# Antibody Fv substitutions against a cupin domain

The binder covers a surface of β-strands and adjoining loops, with a mix of aromatic, aliphatic and charged side chains, on an (S)-ureidoglycine aminohydrolase cupin domain-containing protein from Pseudomonadota. All structures and outcomes here come from computation rather than measurement.

Target sequence: MISGDPKFRTWNVEEREGGLYAGIWESTPGKWRIVYDEWEFCHIVSGVSVVTEDGGQARTVKAGDSFVLRPGFKGSWEVLETTRKEYVIKL

Starting Fv: VH: QVQLQQSGPDVVRPGVSVKISCKGSGYFSPHVLYHWVKQSHAKSLEWIGVITQLSGRTKYNQKFKGKAAITVDKSSSTAYLELARLTSEDSAIYYCASFELQTRDVYWGQGTSVTVSS VL: DIVLTQSPATLSVTPGDSVSLSCRASQTIGGRVHWYQQKSHESPRLLIKYEDELESGIPSRFSGSGSGTDFTLSINSVETEDFGMYFCQQLKILYLTFGAGTKLELK

Folding the sequences together gives this model.
């Protein structure tokens, strides 16, 4: 399910009851499948990634971009240049 | 590769407690949750509870509150299940299963048999 | 809160038969179903994740499908090594829900 050898780092800034997480994430280049049960707000701090929904268009995301991934999303995340994002996740 | 290694089988007397370990390795990130699952001799699988490795926060199946206590040692990536005041109804195989948030993968330990002899 | 009902409880077949195992959720859960095989004295083995994604290393005779509340594991041309228990599981990050299982056995 993955190409490349991505290395992930996570800094968890906040965790609240009910599966609420906020933090910072970073990945080196690689591609992996994502299937979401959660809701996630993403803000890209640096790097370049491509998010692709199954049967849909690829979207390139880079510094300054914000977007939401919702329950039921199926697709892939590809890191082209080491990407850092700030996130809020509700499980 | 991700590996989960559970502690060996226990044969214990009624009324005591037992503590089972589950050591994980090979994760892509520290954002891991450890679930514990009981499998009785009738082959049903019952969820006991979960612990978040990073924070140590837990959530339990109501059926197991007061029976089970889940802890984690973040530095060794080891989750623990403690079962209190054992009776014969606690005899079962206990599995840990981990969920890695980044990869969305689930991994299972090999199981730990607990036998409460009368 | 969610109940997974598997049917039938036991399915007796001859090697070479094609079979379908059912898992019904008490509420809509989308594509959040995993399927496991468990043979005697072994831990559960993941076969299908997220309703229809075949796990790496699992033979292509296994497939998953479904929608909303009704999910199916299909085995094309059952082989002798396929006998055992099959469980469906709702994927929730903060808790697990299992069906009671379907036993696949030699007729």
């Amino acid at each position: 399910m993955i190409s490349g050898d991505p290395k992930f780092r996570t800094w968890n800034v906040e965790e609240r009851e009910g599966g609420l997480y906020a933090g910072i994430w970073e990945s080196t280049p690689g591609k992996w499948r994502i299937v979401y049960d959660e809701w996630e707000f993403c803000h890209i701090v640096s790097g370049v990634s491509v998010v692709t929904e199954d049967g849909g268009q690829a979207r390139t995301v880079k510094a300054g971009d914000s977007f939401v991934l919702r329950p039921g999303f199926k697709g892939s995340w590809e890191v082209l240049e080491t990407t850092r994002k700030e996130y809020v996740i509700k499980l | 590769q991700v590996q989960l290694q559970q502690s060996g089988p226990d044969v214990v007397r009624p009324g005591v407690s037992v503590k089972i370990s589950c050591k994980g390795s090979g994760y892509f990130s520290p954002h891991v949750l450890y679930h514990w699952v009981k499998q009785s001799h009738a082959k049903s699988l019952e969820w006991i509870g979960v612990i978040t490795q990073l924070s140590g926060r837990t959530k339990y199946n109501q059926k197991f509150k007061g029976k089970a206590a889940i802890t984690v040692d973040k530095s060794s990536s080891t989750a623990y299940l403690e079962l209190a005041r054992l009776t014969s109804e606690d005899s079962a195989i206990y599995y840990c299963a981990s969920f890695e948030l980044q990869t969305r993968d689930v991994y299972w330990g090999q199981g730990t048999s607990v036998t409460v002899s009368s | 809160d969610i109940v997974l009902t598997q049917s039938p409880a036991t399915l007796s077949v001859t090697p070479g038969d094609s079979v379908s195992l059912s898992c019904r959720a008490s509420q809509t859960i989308g594509g959040r179903v995993h399927w496991y095989q468990q043979k005697s004295h072994e831990s559960p083995r993941l076969l299908i994740k997220y309703e229809d994604e075949l796990e790496s290393g699992i033979p292509s005779r296994f497939s998953g499908s479904g929608s909303g509340t009704d999910f199916t594991l299909s085995i094309n041309s059952v082989e002798t090594e396929d006998f055992g228990m099959y469980f469906c599981q709702q994927l929730k990050i903060l808790y697990l829900t299992f069906g009671a299982g379907t036993k696949l056995e030699l007729k």

Numbering is sequential along each chain. Binder residues are marked VH or VL, and all others belong to the target. Each design is built on the current lead, initially the starting Fv.

Design 1. VL E51L is predicted to bind worse than the starting Fv. VL Glu51, in CDR-L2, only grazes target Lys74, and the leucine variant cannot be placed reliably. A negative charge near that lysine may help, although so light a contact does not fully explain the loss.

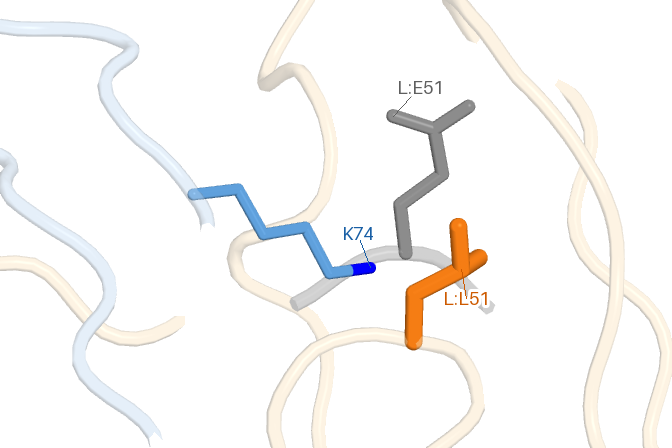
VL E51L beside target Lys74, with the old side chain in gray, the new one in orange and the target in blue. Here and below, any dashes link polar atoms that lie close in one sampled model; the text goes by what most predictions agree on, which may be fewer bonds.

Design 2. With VH L54R, the binder is expected to hold the target less strongly than the current lead. VH Leu54, in CDR-H2, lightly brushes target Asn12. The arginine variant has no dependable binding geometry, so the cause remains unclear. Leucine stays.

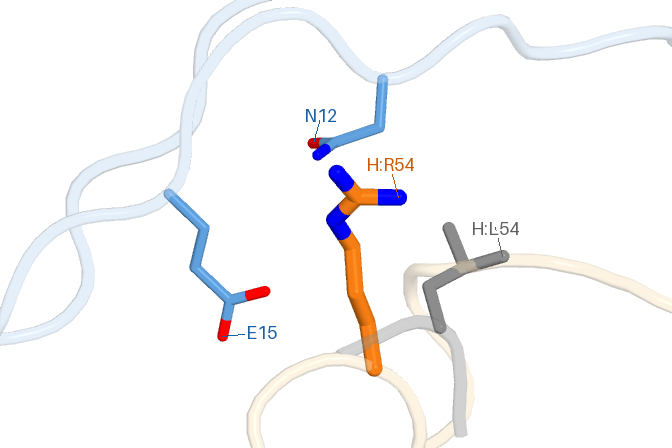
VH L54R with target Asn12 and Glu15.

Design 3. Modeling suggests that with VH H31F, VL G30D and VL G31I together, the binder gains affinity. In CDR-H1, VH Phe31 rests against target Tyr21 as the histidine does. In CDR-L1, where neither glycine makes a lasting contact, VL Ile31 now reaches target Lys74 while VL Asp30 remains free. Added nonpolar contact may explain the gain, but no single substitution can be credited. All three carry forward.

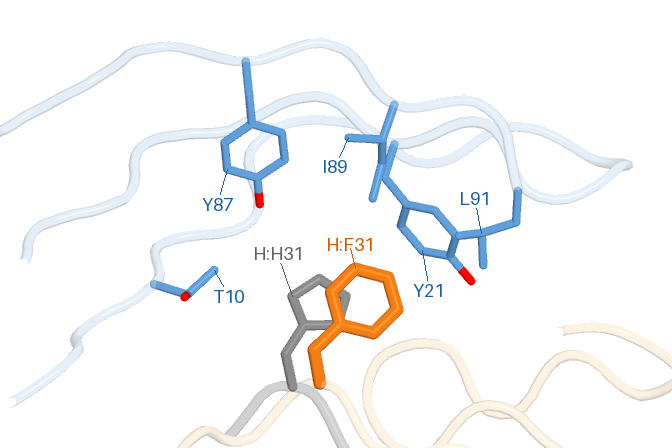
VH H31F with target Thr10, Tyr21, Tyr87, Ile89 and Leu91.

Design 4. Computationally, the binder carrying VH S55V compares very unfavorably with the current lead. VH Ser55, in CDR-H2, lies against target Glu15 and hydrogen-bonds to it. Valine removes the hydroxyl and adds a branch, and no convincing complex emerges. The site probably suits a small hydrogen-bond donor, and serine is retained.

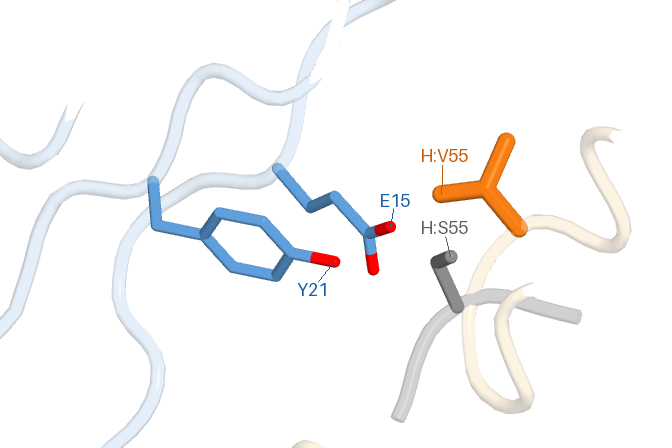
VH S55V with target Glu15 and Tyr21.

Design 5. The variant with VH F31P and VL Y50R is predicted to be affinity-lowering. VH Pro31 gives up the phenylalanine's contact with target Tyr21, while VL Arg50, in CDR-L2, keeps the tyrosine's contact with target Val35. The binder shifts: VH Val32 takes over at Tyr21, but VH Arg104 and VL Ile93 lose hydrogen bonds to target Val35 and Asp37, respectively. Either substitution could be responsible, and neither is kept.

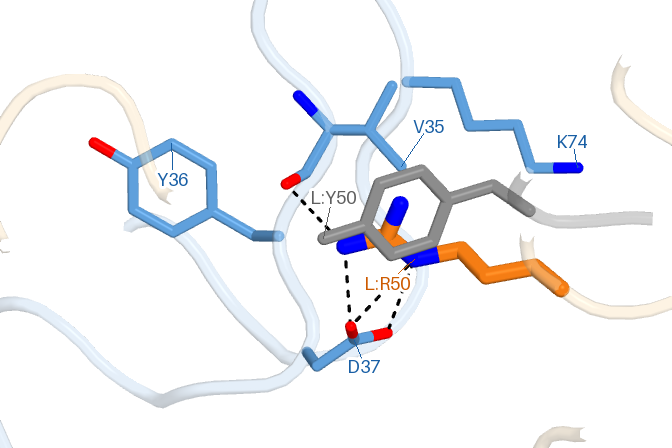
VL Y50R with target Val35, Tyr36, Asp37 and Lys74.

Design 6. VH Q102W brings a probable improvement in computed binding. VH Gln102, in CDR-H3, touches target Phe8 and hydrogen-bonds to Trp25. Tryptophan lies against both and extends to target Lys85, Tyr87 and Ile89, with a hydrogen bond to Thr10 and a backbone hydrogen bond to Trp32. VH Thr103 also meets Phe8. The broad indole appears to fill a largely hydrophobic site that glutamine only partly occupies. This becomes the current lead.

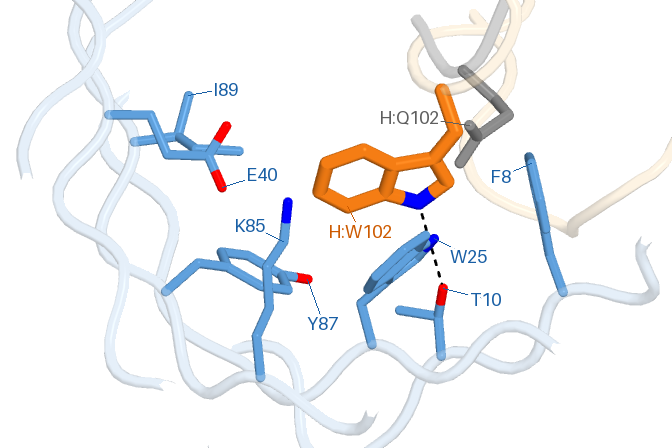
VH Q102W among target Phe8, Thr10, Trp25, Lys85, Tyr87 and Ile89.

Design 7. Against the current lead, VL R32F is predicted to be far worse. VL Arg32, in CDR-L1, contacts target Val35 and Gly72 and hydrogen-bonds to the Gly72 backbone. A phenylalanine side chain cannot make that bond, which may be why the variant finds no well-defined position. Arginine stays.

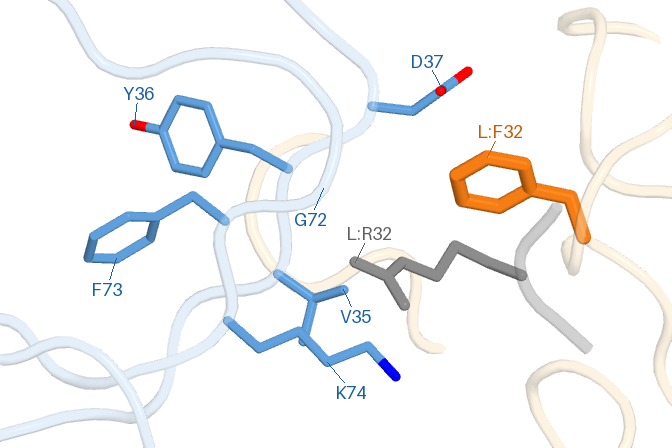
VL R32F with target Val35, Asp37, Gly72 and Lys74.

Design 8. Given VL Y50L, the binder is expected to bind less strongly. Leucine preserves the contact of VL Tyr50 with target Val35, but the backbone hydrogen bond to target Lys74 disappears. Covering Val35 without also engaging Lys74 may be insufficient in this setting. The substitution is dropped.

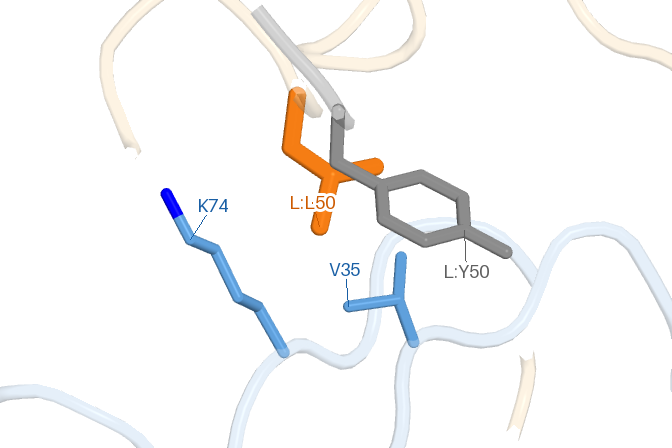
VL Y50L with target Val35 and Lys74.

Design 9. Modeling suggests that VH R57E greatly increases affinity. VH Arg57, in CDR-H2, forms a salt bridge with target Glu15, whereas glutamate hydrogen-bonds to the backbone of target Gly18 and Gly19. Glycines leave their backbone amides accessible, and these plausibly anchor a carboxylate more firmly than Glu15 holds the flexible arginine. The substitution joins the current lead.

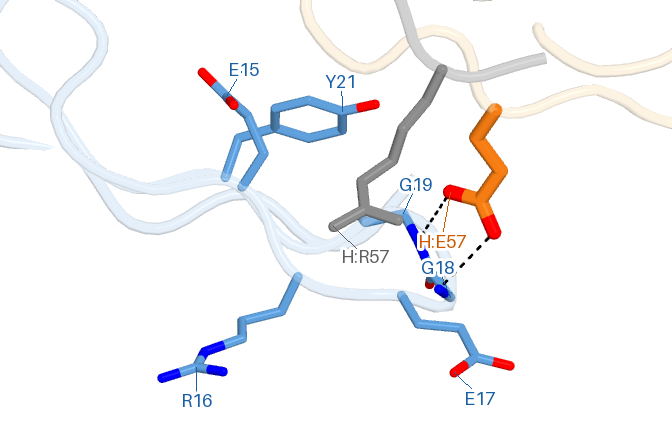
VH R57E with target Glu15, Glu17, Gly18 and Gly19.

Design 10. Computationally, VL R32F on this updated lead binds much less favorably. Here VL Arg32 lies along target Val35 and Asp37, forming a salt bridge with Asp37 and a hydrogen bond to the Tyr36 backbone. The variant's placement is again uncertain. Losses in both backgrounds suggest that arginine's polar contacts matter, and it is retained.

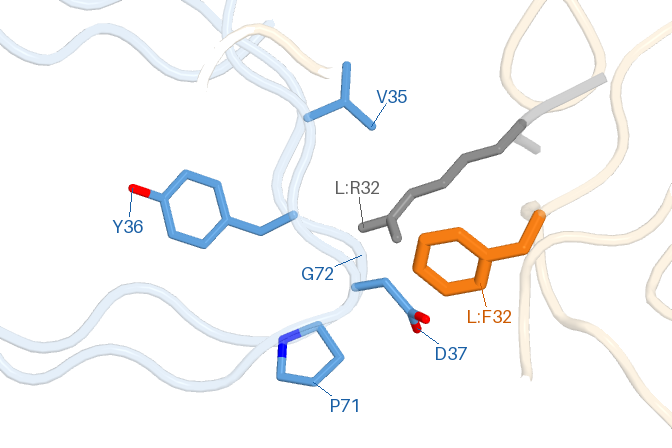
VL R32F with target Val35, Tyr36 and Asp37.

Design 11. The combination of VH F28W, VL R32T and VL L94K is modeled as lowering affinity. In CDR-H1, VH Trp28 keeps target Phe8 and trades Met1 for Lys7. In CDR-L3, VL Lys94 still meets target Leu91. VL Thr32 loses the arginine's salt bridge and hydrogen bond, merely skimming target Val35 and Lys74. That is a plausible cause, but CDR-H2 also loses contacts and the effects cannot be separated. None is kept.

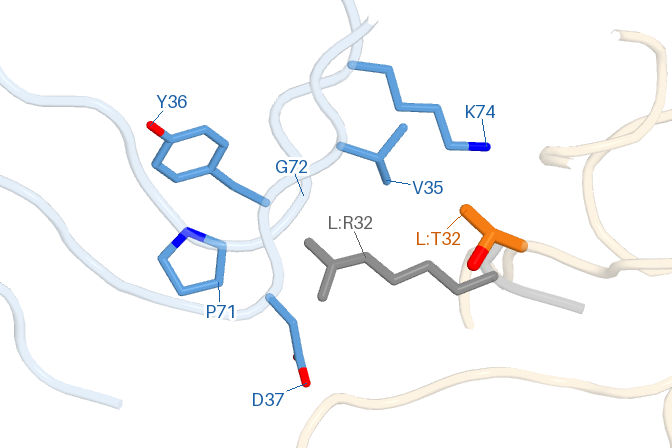
VL R32T with target Val35, Tyr36, Asp37 and Lys74.

Design 12. VL E53I is a probable severe impairment to predicted binding. VL Glu53, in CDR-L2, sits against target Arg33 and forms a salt bridge with it. Isoleucine has only glancing contact with Arg33 and Lys74, so the missing charge pair likely accounts for the drop. Glutamate stays.

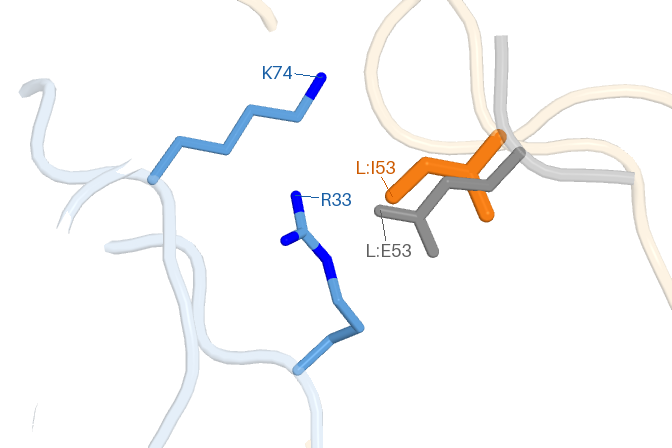
VL E53I with target Arg33 and Lys74.

Design 13. Relative to the current lead, VH R104W is computed to bind far worse. VH Arg104, in CDR-H3, hydrogen-bonds to the target Val35 backbone, rests on Tyr36 and forms a salt bridge with Glu38. Tryptophan keeps the backbone bond and spreads from Val35 to Glu38, but a hydrogen bond replaces the salt bridge. CDR-H2 also loses contacts with target Asn12 and Tyr21. Wider coverage apparently cannot replace the positive charge, and the substitution is discarded.

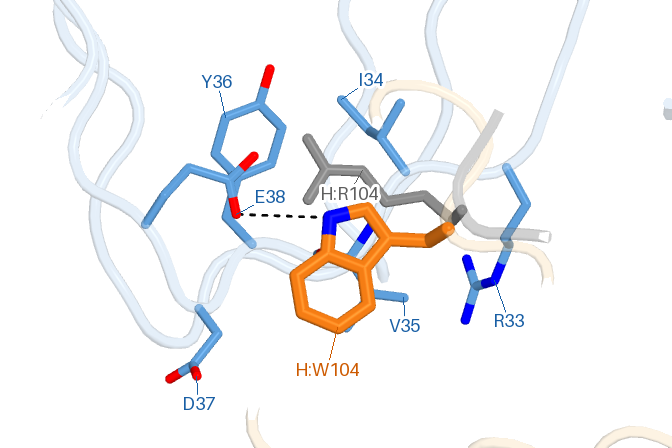
VH R104W with target Val35, Tyr36, Asp37 and Glu38.

Design 14. With VH F31R and VH S55D, the binder is expected to bind much less strongly. In the current lead, VH Phe31 and VH Ser55 both touch target Tyr21, and the serine also hydrogen-bonds to it and contacts Glu15. No reliable complex is obtained for the variant. Aspartate may repel Glu15, and arginine may suit Tyr21 less well than a ring does, but neither effect is isolated. Both are dropped.

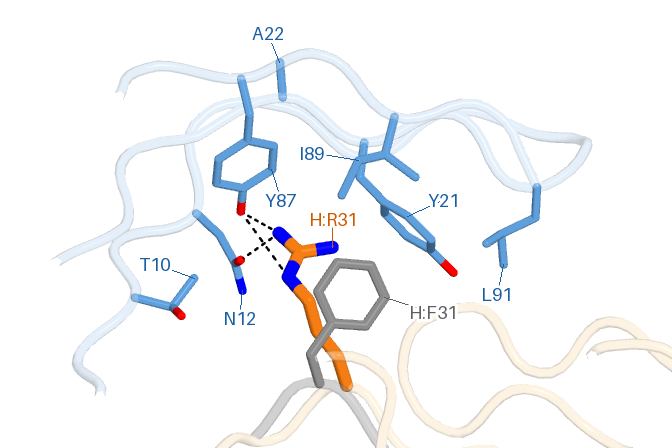
VH F31R with target Thr10, Asn12, Tyr21 and Tyr87.

Design 15. Modeling suggests that with VH P30T and VL Y50T, the binder gains affinity. VH Pro30, in CDR-H1, grazes target Thr10, while its replacement has no persistent partner. VL Thr50 contacts target Lys74 instead of the tyrosine's Val35. Elsewhere, VH Trp102 reaches target Glu40 but loses its bond to Thr10, VH Arg104 hydrogen-bonds to Tyr36, and VL Ile31 meets Asp37. The benefit may lie in these indirect adjustments and cannot be assigned to either threonine. Both carry forward.

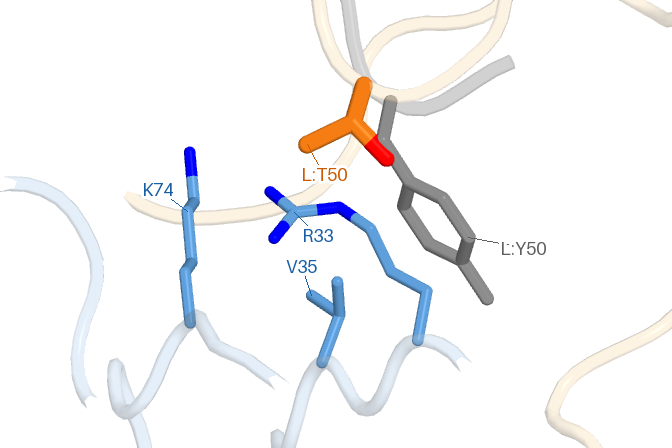
VL Y50T with target Arg33, Val35 and Lys74.

Design 16. Computationally, the binder carrying VH R104L, VL E53Q and VL I93H compares very poorly with the current lead. VH Leu104 loses target Tyr36 and the Glu38 salt bridge. VL Gln53 still touches target Arg33, but without a charge pair. In CDR-L3, VL His93 only brushes target Asp37 and Leu91, whereas isoleucine fits against both and Glu38, with a backbone hydrogen bond to Asp37. The binder also shifts. The lost salt bridges probably contribute, though each substitution's share is unknown, and none is kept.

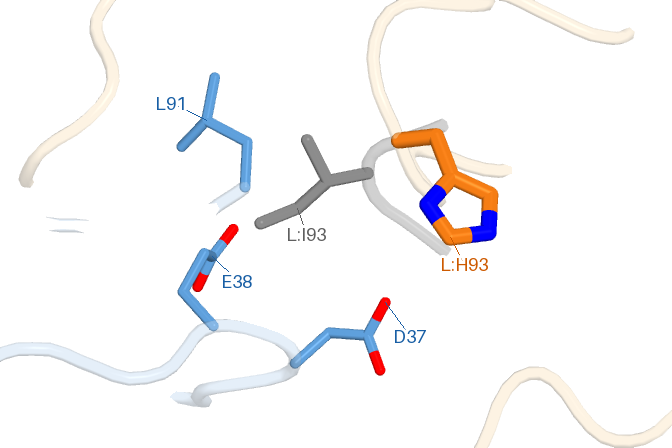
VL I93H with target Asp37, Glu38 and Leu91.

The best overall is design 15, which has a confidently modeled interface and is predicted to bind far better than the starting Fv. It carries VH P30T, H31F, R57E and Q102W, with VL G30D, G31I and Y50T.

Final Fv: VH: QVQLQQSGPDVVRPGVSVKISCKGSGYFSTFVLYHWVKQSHAKSLEWIGVITQLSGETKYNQKFKGKAAITVDKSSSTAYLELARLTSEDSAIYYCASFELWTRDVYWGQGTSVTVSS VL: DIVLTQSPATLSVTPGDSVSLSCRASQTIDIRVHWYQQKSHESPRLLIKTEDELESGIPSRFSGSGSGTDFTLSINSVETEDFGMYFCQQLKILYLTFGAGTKLELK

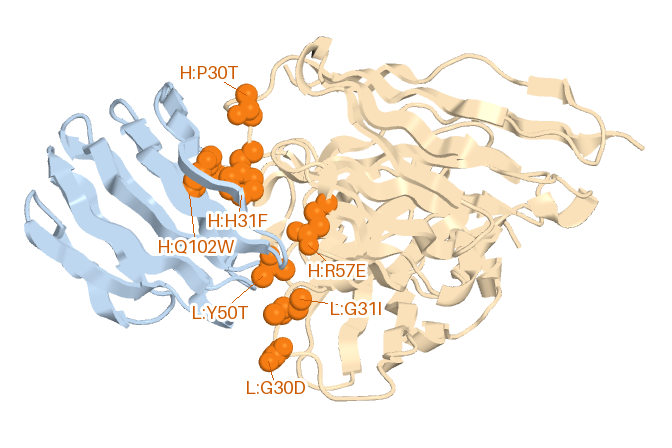
The final complex, with the target in pale blue, the binder in pale orange and side chains that differ from the start as orange spheres.

The predictions favor a large aromatic at VH 102, facing target Phe8, Trp25, Tyr87 and Ile89, and a carboxylate at VH 57 for the Gly18 and Gly19 backbone. They also favor matched charges: VH Arg104 with target Glu38, VL Arg32 with target Asp37, VL Glu53 with target Arg33, and VL Glu51 with target Lys74, all salt bridges in the final model. Around target Tyr21, they prefer a small hydroxyl at VH 55 and leucine at VH 54. VH Phe31, VL Ile31 and VL Thr50 contact the target too, but are supported only in combination with other substitutions. The predictions disfavor hydrophobic replacements for the salt-bridging residues or VH Ser55, even where contact broadens, as well as arginine at VH 54 and leucine at VL 50.